The target is a MoaD/ThiS family protein from Myxococcia.

Target sequence: MAVFVVPPALEAELGQDVVRSDAPDVASLLAEVRLRLSVERQALLERGALLVNGRSIHRLRGLDTPLAPEDQVWLVFPAAGG

Starting antibody Fv, with heavy (H:) and light (L:) chains each numbered sequentially: VH: QVQLQESGPGLVKPSETLSLTCTVSGGSISSGFGYWGWIRQPPGKGLEWIGSIYYQGSTKYNPSLKSRVTISVDTSKNQFSLKMNSMTAADTAVYYCAREGQGAADGDYYGYPYPLDYWGQGTLVTVSS VL: QSALTQPPSVSGAPGQRVAISCTGSSATIGPRNGVHWYQQLPRTAPKLLIYGNNQRPSGVPDRFSGSQSGTSASLVITGLQPEDEADYFCQSNTNFGRIAVFGTGTKVTVL

Predicted structure:
Amino acid sequence: MAVFVVPPALEAELGQDVVRSDAPDVASLLAEVRLRLSVERQALLERGALLVNGRSIHRLRGLDTPLAPEDQVWLVFPAAGG
Amino acid sequence: QVQLQESGPGLVKPSETLSLTCTVSGGSISSGFGYWGWIRQPPGKGLEWIGSIYYQGSTKYNPSLKSRVTISVDTSKNQFSLKMNSMTAADTAVYYCAREGQGAADGDYYGYPYPLDYWGQGTLVTVSS
Amino acid sequence: QSALTQPPSVSGAPGQRVAISCTGSSATIGPRNGVHWYQQLPRTAPKLLIYGNNQRPSGVPDRFSGSQSGTSASLVITGLQPEDEADYFCQSNTNFGRIAVFGTGTKVTVL
């Protein structure tokens, strides 16, 4: 199973620190997570940057990036420069 | 720039509770998505992570210390705090507060989150009768 | 307790290259566990030197570089300078980022 590493901003609503899934790609994993969130928290899925095993999905295949077993998907919120 | 400053007693008696506060300035602890952490360093020795807190209350702790550590946050004062029960001489150390950031924002802010990118000056806590 | 092992000390003459190893296990260092490095000058707080294996924060000279392979990471200092004399610590996160673990520390001496 792939692993969505839950950011602290979503932890209270998901009730878990990781979500394991058989989703075949990042888009499918996000759709699964989205269903478990309030509308307010769903907006964070659009604001954050997505990483697969430490690499931005923009350097991979975007939301179509395939997920292998034990791949880790992270959602991060980069600070503004400064 | 974000700045962190530790405050609290420099001397604690054995078996008593350490209470430290970190005051954050130059930024708000409620404006980011990272963690705020405590690290200690016994004199002449290495670094040990104690635990960290997200401003809405989610915590993570070093498993070896978890049974006697509580970290809390007060967003109205822009502060977070450490309590450590049952102090012994082995707990004598410089205690640092720090920010767990989200990496650099210069177009490659990706990678593994939560490096400790800003540190306080540290405060020495001695456990002695 | 620390789970990452570093040599206690390394040394080099000015201008030389030194390397500091940081050895973990599959649980602490791997393709899913990035490594951060800190420089601690005498009697000061640590300072972030390298993050995410090989990324330099603004203001860190390019003579500092990092890498990760297998269950180990390495910090390399080229063109060693007297001001590089400090303690260096690696750090990783385990358990999906929920546990931070530091290396044992390495003193760099400039001869």
């Amino acid at each position: 199973m792939a692993v969505f590493v839950v950011p602290p901003a979503l932890e209270a609503e998901l009730g878990q620190d990781v979500v394991r899934s058989d989703a075949p790609d990042v888009a499918s994993l996000l759709a699964e997570v989205r269903l478990r969130l309030s509308v307010e928290r769903q907006a964070l899925l659009e604001r954050g940057a997505l990483l697969v095993n430490g690499r931005s999905i923009h350097r991979l295949r975007g939301l179509d990036t395939p997920l292998a077993p034990e791949d880790q998907v992270w959602l991060v919120f980069p600070a503004a420069g400064g | 720039q974000v700045q962190l400053q530790e405050s609290g007693p420099g001397l604690v008696k054995p078996s008593e509770t350490l209470s430290l506060t970190c005051t954050v300035s130059g930024g708000s602890i409620s404006s980011g998505f990272g963690y705020w952490g405590w690290i200690r360093q016994p004199p002449g020795k290495g670094l040990e992570w104690i635990g960290s807190i997200y401003y809405q209350g989610s915590t993570k702790y070093n498993p070896s210390l978890k049974s006697r550590v509580t970290i809390s946050v007060d967003t109205s004062k822009n502060q977070f705090s450490l309590k450590m029960n049952s102090m012994t001489a082995a707990d004598t150390a410089v205690y640092y507060c720090a920010r767990e950031g989200q990496g650099a924002a210069d177009g490659d802010y990706y990678g593994y989150p939560y490096p400790l990118d800003y540190w306080g000056q540290g405060t020495l806590v001695t456990v002695s009768s | 307790q620390s789970a990452l092992t570093q040599p206690p000390s390394v040394s080099g003459a000015p201008g030389q290259r030194v390397a500091i190893s940081c050895t973990g296990s599959s649980a602490t260092i791997g393709p899913r566990n990035g490594v951060h490095w800190y420089q601690q000058l005498p009697r000061t707080a640590p300072k972030l030197l390298i993050y995410g294996n090989n990324q330099r924060p603004s203001g860190v000279p390019d003579r500092f570089s990092g890498s990760q392979s297998g269950t180990s990471a390495s910090l390399v200092i080229t063109g060693l300078q007297p001001e590089d004399e400090a303690d260096y610590f690696c750090q990783s996160n385990t358990n999906f980022g929920r546990i931070a673990v530091f290396g044992t520390g390495t003193k760099v001496t400039v001869l």

Every structure and outcome here comes from prediction, and none reflects a measured affinity.

Q: What does H:Y110V/H:Y112W do in CDR-H3, where H:Tyr110 has no steady contact and H:Tyr112 rests on target Gly54?

A: The pair ranks higher than the starting design and becomes the parent for further substitutions. H:Trp112 covers target Asn53 as well as Gly54, while H:Val110 grazes Gly54 and Ser56. The broader ring may suit the exposed backbone around a glycine, though either substitution could be responsible.

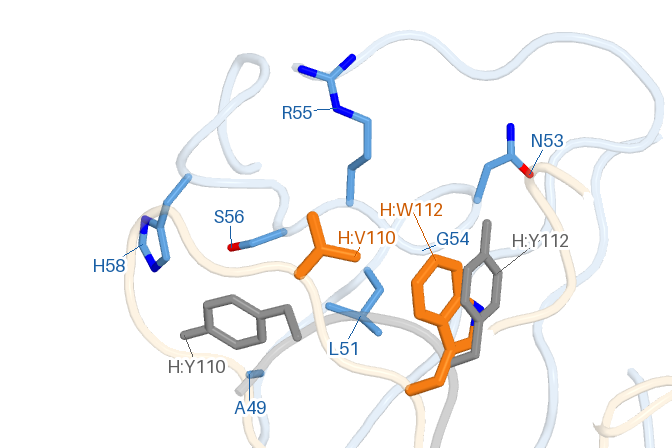
H:Y110V/H:Y112W near target Asn53, Gly54 and Ser56, with old side chains gray, new ones orange and target residues blue. Only one of the repeated predictions is pictured each time, with dashes for its possible hydrogen bonds; the description keeps to bonds found in a majority of the models.

Q: L:Gly97 in CDR-L3 just brushes target Trp74. What happens with L:G97F?

A: Predicted binding is far worse, and the parent stays. The phenylalanine cannot be placed with confidence, so there are no contacts to interpret. The loop may need glycine's small size or backbone freedom.

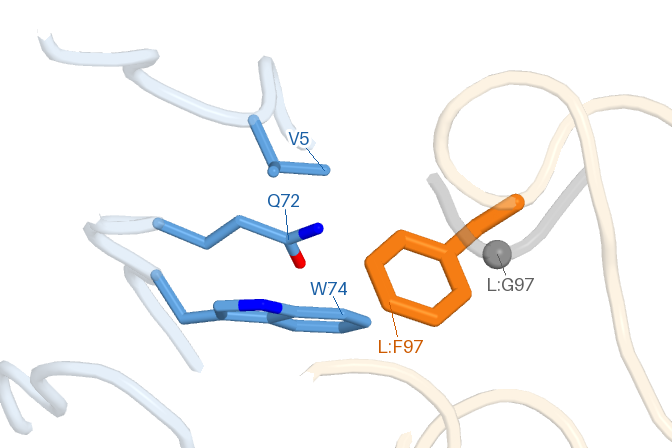
L:G97F with target Val5, Gln72 and Trp74.

Q: How about H:Y35E, at a CDR-H1 tyrosine that lies against target Pro8?

A: This is a poorer predicted binder and is dropped. H:Glu35 still reaches Pro8, but H:Gln102 loses its hydrogen bond to the backbone of target Phe77. Aromatic rings stack well on proline, and a carboxylate is probably a weak replacement.

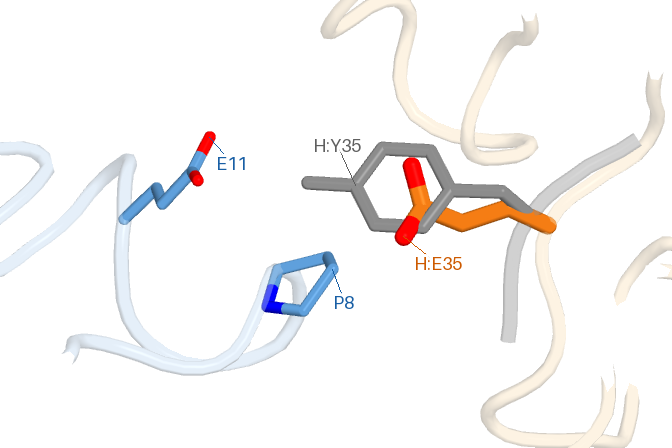
H:Y35E with target Pro8 and Glu11.

Q: In CDR-L1, L:Pro31 grazes target Asn53, while L:Arg32 contacts target Glu70 and Gln72 and hydrogen-bonds to the Glu70 backbone. How does L:P31I/L:R32D fare?

A: It ranks lower, so neither substitution is kept. Both new residues sit against Asn53, and L:Asp32 retains Gln72, but the hydrogen bond is gone without replacement. An acid near Glu70 may be unwelcome, as may the loss of a loop-shaping proline.

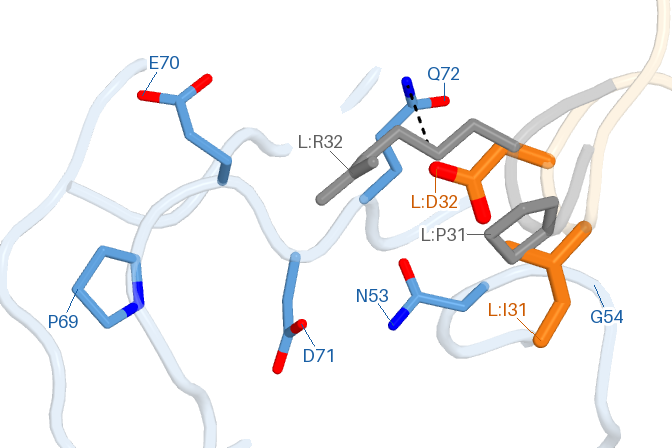
L:P31I/L:R32D with target Asn53, Glu70 and Gln72.

Q: And L:R32N alone, replacing that same arginine against target Glu70 and Gln72?

A: The design is predicted to bind better and becomes the parent. L:Asn32 hydrogen-bonds to target Asn53 and Trp74 and stays on Gln72, while L:Pro31 settles onto Asn53. A short, neutral amide can both donate and accept hydrogen bonds, which seems to suit this polar patch. The gain comes despite lost contacts between H:Phe33 and target Ala9, and between H:Tyr114 and Trp74.

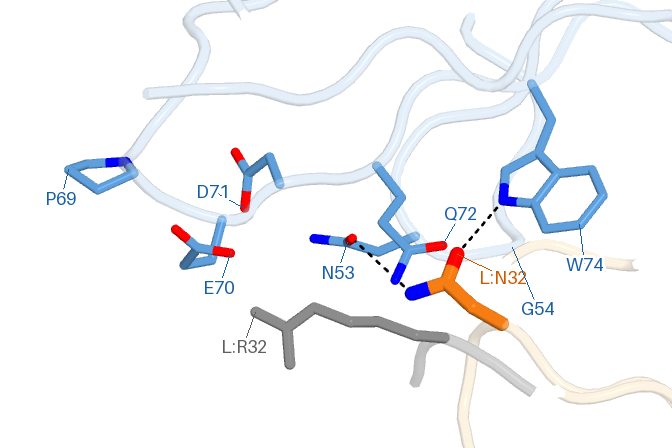
L:R32N with target Asn53, Gln72 and Trp74.

Q: H:Lys60 in CDR-H2 has no steady partner, and L:Phe96 in CDR-L3 lies across target Val3, Val5, Val18 and Gln72. What comes of H:K60Y/L:F96Y?

A: The ranking is about the same, and the parent stands. H:Tyr60 hydrogen-bonds to target Glu11 and L:Tyr96 to target Arg20. L:Arg98 gains a bond to the target's Val6 backbone but loses its salt bridge to Asp17, and the Val3 contact goes too. These gains and losses may cancel.

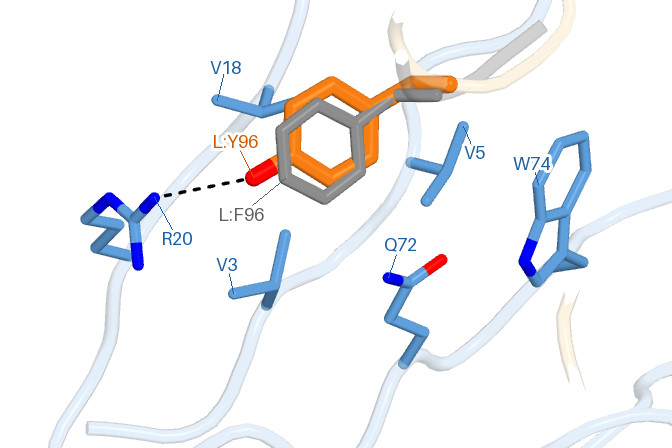
L:F96Y with target Val3, Val5, Val18 and Arg20.

Q: What follows from H:Y35P/H:Y114W, given that H:Tyr35 rests on target Pro8 and H:Tyr114 only skims Pro8 and target Trp74?

A: The result is a far poorer predicted binder and is discarded. H:Pro35 makes no steady contact, while H:Trp114 meets target Val76. L:Asn32 and L:Arg98 gain hydrogen bonds to the target backbone, to no avail. Removing the ring from Pro8 is a likely cost, though the proline or the bulkier tryptophan could also distort the binder.

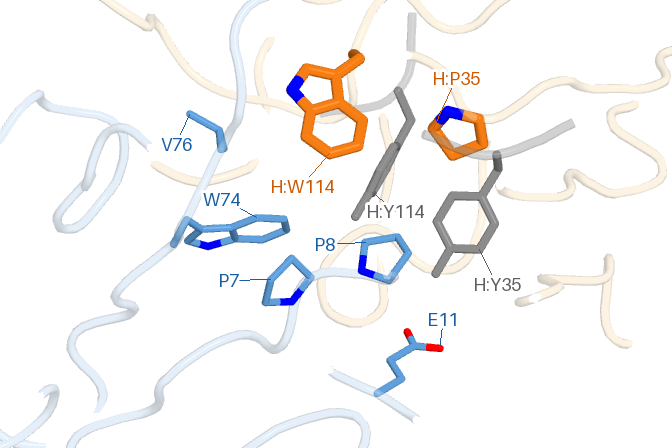
H:Y35P/H:Y114W with target Pro8, Trp74 and Val76.

Q: H:Phe33 in CDR-H1 nestles against target Leu44, Arg47 and Phe77, and H:Tyr109 in CDR-H3 grazes target Arg59. How does H:F33G/H:Y109F compare?

A: It ranks below the parent and is set aside. H:Gly33 only brushes target Pro8, and H:Phe109 lightly touches target Ser56 and Val76. Leaving the largely hydrophobic patch around Leu44 uncovered is the likelier cause, since H:Tyr109 had little contact to lose.

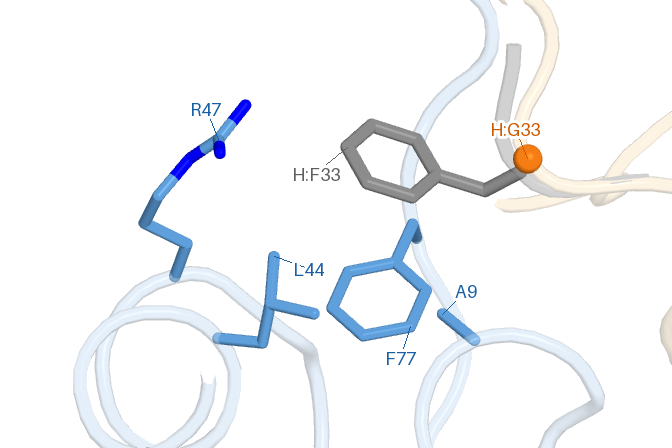
H:F33G with target Ala9, Leu44, Arg47 and Phe77.

Q: H:Tyr54 in CDR-H2 covers target Pro8 and Ala9, while H:Ala104 in CDR-H3 skims target Pro78. What about H:Y54K/H:A104K?

A: The pair is predicted to bind worse and goes no further. H:Lys54 still touches Pro8, hydrogen-bonds to its backbone and forms a salt bridge with target Glu11, which trades H:Ser58 for H:Tyr35 as a hydrogen-bond partner. H:Lys104 merely grazes target Phe77 through Ala79. Exposed polar bonds compete with water, so they may not repay the loss of an aromatic ring.

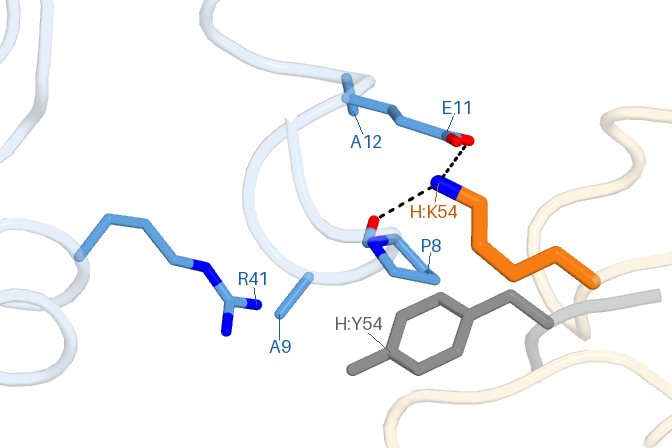
H:Y54K with target Pro8, Ala9 and Glu11.

Q: What does H:F33D/L:F96Y do, with H:Phe33 on target Leu44, Arg47 and Phe77, and L:Phe96 on target Val3, Val5, Val18 and Gln72?

A: Predicted binding worsens, leaving the parent in place. L:Tyr96 keeps all those neighbours and adds a hydrogen bond to target Arg20. H:Asp33 finds no steady partner, not even the positively charged Arg47. That points to the missing phenylalanine as the probable cost.

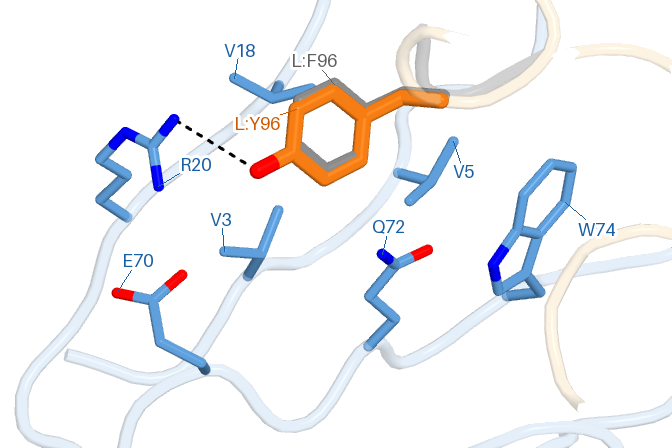
L:F96Y with target Val3, Val5, Val18, Arg20 and Gln72.

Q: How does H:F33K/H:S58V fare, replacing the ring on target Leu44, Arg47 and Phe77 along with a CDR-H2 serine that hydrogen-bonds to target Glu11?

A: It ranks far lower and is rejected. H:Lys33 leaves the patch for target Ala80, and H:Val58 touches Glu11 but has no hydroxyl to bond with it. L:Arg98 gains a hydrogen bond to the target's Asp17 backbone. Losing both a hydrophobic anchor and a polar partner plausibly explains the drop, though their shares are unknown.

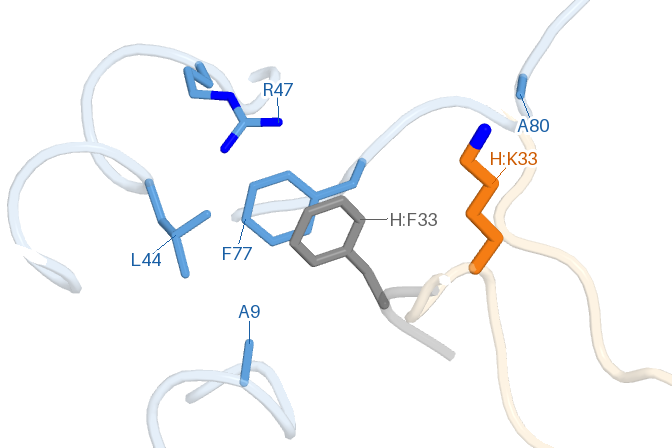
H:F33K with target Leu44, Arg47, Phe77 and Ala80.

Q: What about H:Y35H, which puts a different ring where H:Tyr35 meets target Pro8?

A: The variant ranks lower, so tyrosine stays. H:His35 keeps the Pro8 contact, and new contacts appear elsewhere, including H:Val110 on target Ser56. The contacts do not explain the decline. With glutamate and proline also in poorer designs, tyrosine's larger, less polar ring may matter.

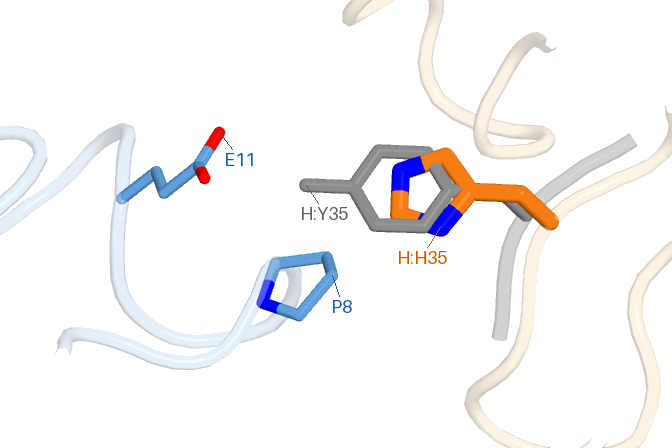
H:Y35H with target Pro8 and Glu11.

Q: H:Ala104 barely reaches target Pro78, and L:Phe96 spans target Val3, Val5, Val18 and Gln72. What is the effect of H:A104F/L:F96Y?

A: This is a better predicted binder, and both substitutions enter the parent. H:Phe104 lies on Gly81 in the target's C-terminal tail. L:Tyr96 keeps the old contacts and hydrogen-bonds to target Arg20, while H:Phe33 regains target Ala9. Covering the tail and adding a bond without sacrificing packing may both help, but neither substitution is tested alone.

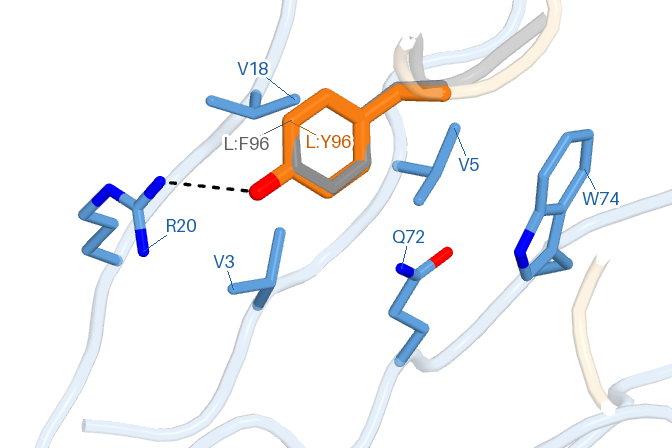
L:F96Y with target Val5, Val18, Arg20 and Gln72.

Q: What happens with H:K60Y/L:G97F, when H:Lys60 lacks a steady contact and L:Gly97 grazes target Trp74?

A: The design is predicted to bind far worse and is not kept. H:Tyr60 hydrogen-bonds to target Glu11, and L:Phe97 presses on Trp74. However, L:Pro31 loses its contact with target Asn53, L:Asn32 its hydrogen bond there, and L:Arg98 its salt bridge to target Asp17. Given the earlier result for L:G97F alone, the added bulk probably dislodges the neighbouring light-chain contacts.

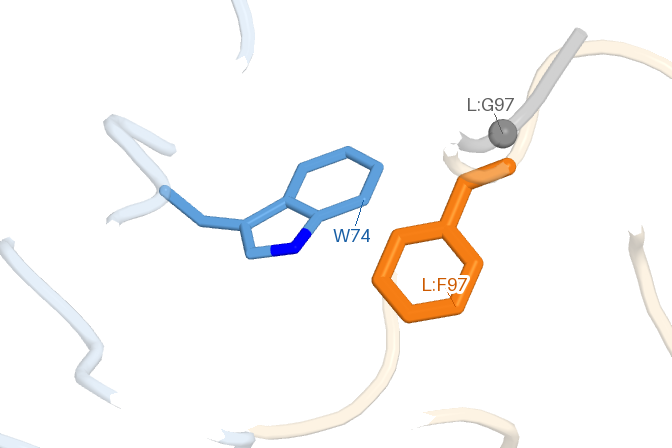
L:G97F with target Trp74.

Q: H:Asp108 in CDR-H3 lightly touches target Ser56, His58 and Arg59, and L:Gly97 skims target Trp74. How does H:D108Q/L:G97F do?

A: It falls far below the parent in rank and is dropped. H:Gln108 has no steady contact. L:Phe97 and L:Asn32 lean on Trp74, but H:Ala105, H:Val110 and L:Pro31 lose target Pro78, Leu51 and Asn53, respectively. L:G97F is again the likely cause, which leaves the effect of removing the aspartate unclear.

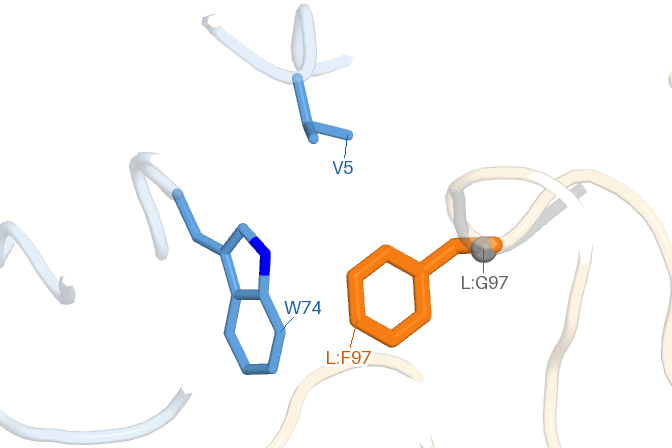
L:G97F with target Val5 and Trp74.

Q: L:Asn32 hydrogen-bonds to target Asn53 and sits against it and target Gln72. What does L:N32I do?

A: It gives a far poorer predicted binder, so asparagine stays. L:Ile32 touches the same two residues but its side chain cannot hydrogen-bond. L:Pro31 also loses Asn53, and H:Ala105 loses target Pro78. Similar size is apparently not enough where the target presents amides that need polar partners.

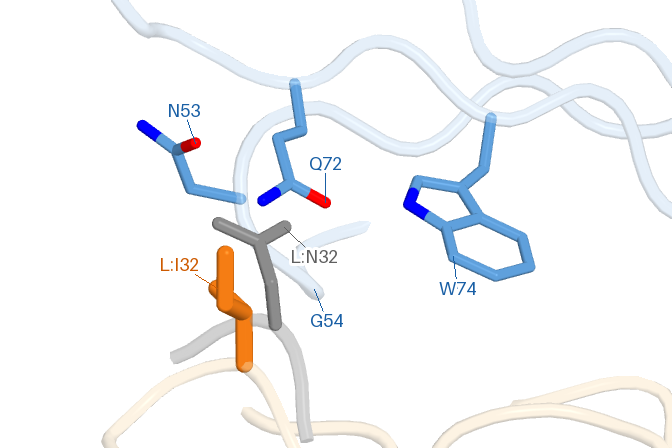
L:N32I with target Asn53, Gln72 and Trp74.

The best design comes from step 13, carries H:A104F/H:Y110V/H:Y112W/L:R32N/L:F96Y, and ranks far higher than the start, with a confidently predicted interface.

Final sequence: VH: QVQLQESGPGLVKPSETLSLTCTVSGGSISSGFGYWGWIRQPPGKGLEWIGSIYYQGSTKYNPSLKSRVTISVDTSKNQFSLKMNSMTAADTAVYYCAREGQGFADGDYVGWPYPLDYWGQGTLVTVSS VL: QSALTQPPSVSGAPGQRVAISCTGSSATIGPNNGVHWYQQLPRTAPKLLIYGNNQRPSGVPDRFSGSQSGTSASLVITGLQPEDEADYFCQSNTNYGRIAVFGTGTKVTVL

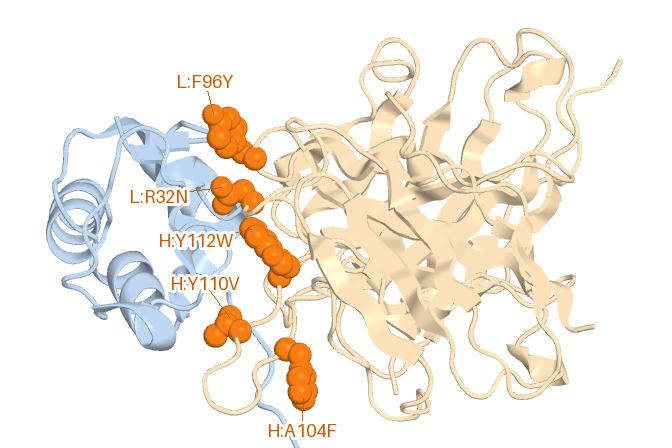
The final complex, with the target pale blue, the binder pale orange and side chains that differ from the start as orange spheres.

So what does this target want? The predictions favor aromatic cover on its helical surfaces: H:Phe33 on target Ala9, Leu44, Arg47 and nearby Phe77, and H:Tyr35 and H:Tyr54 on target Pro8. They also favor a largely nonpolar CDR-H3, with H:Phe104 on the target's tail, H:Val110 on Ala49, Leu51 and Ser56, H:Trp112 on Gly54 and Trp74, and H:Pro113 on Trp74 and Val76.

At polar sites, the clearest predicted preference is for a neutral amide at L:32, hydrogen-bonded to target Asn53. The best design also pairs H:Ser58 with target Glu11 and L:Arg98 with target Asp17, while L:Tyr96 covers the target's strand valines and reaches Arg20.

The predictions argue against bulk at L:Gly97, a hydrophobic side chain at L:32, and trading the rings at H:33, H:35 or H:54 for small or charged residues, although H:33 and H:54 change only alongside other positions. Extra hydrogen bonds do not make up for lost aromatic packing in these models.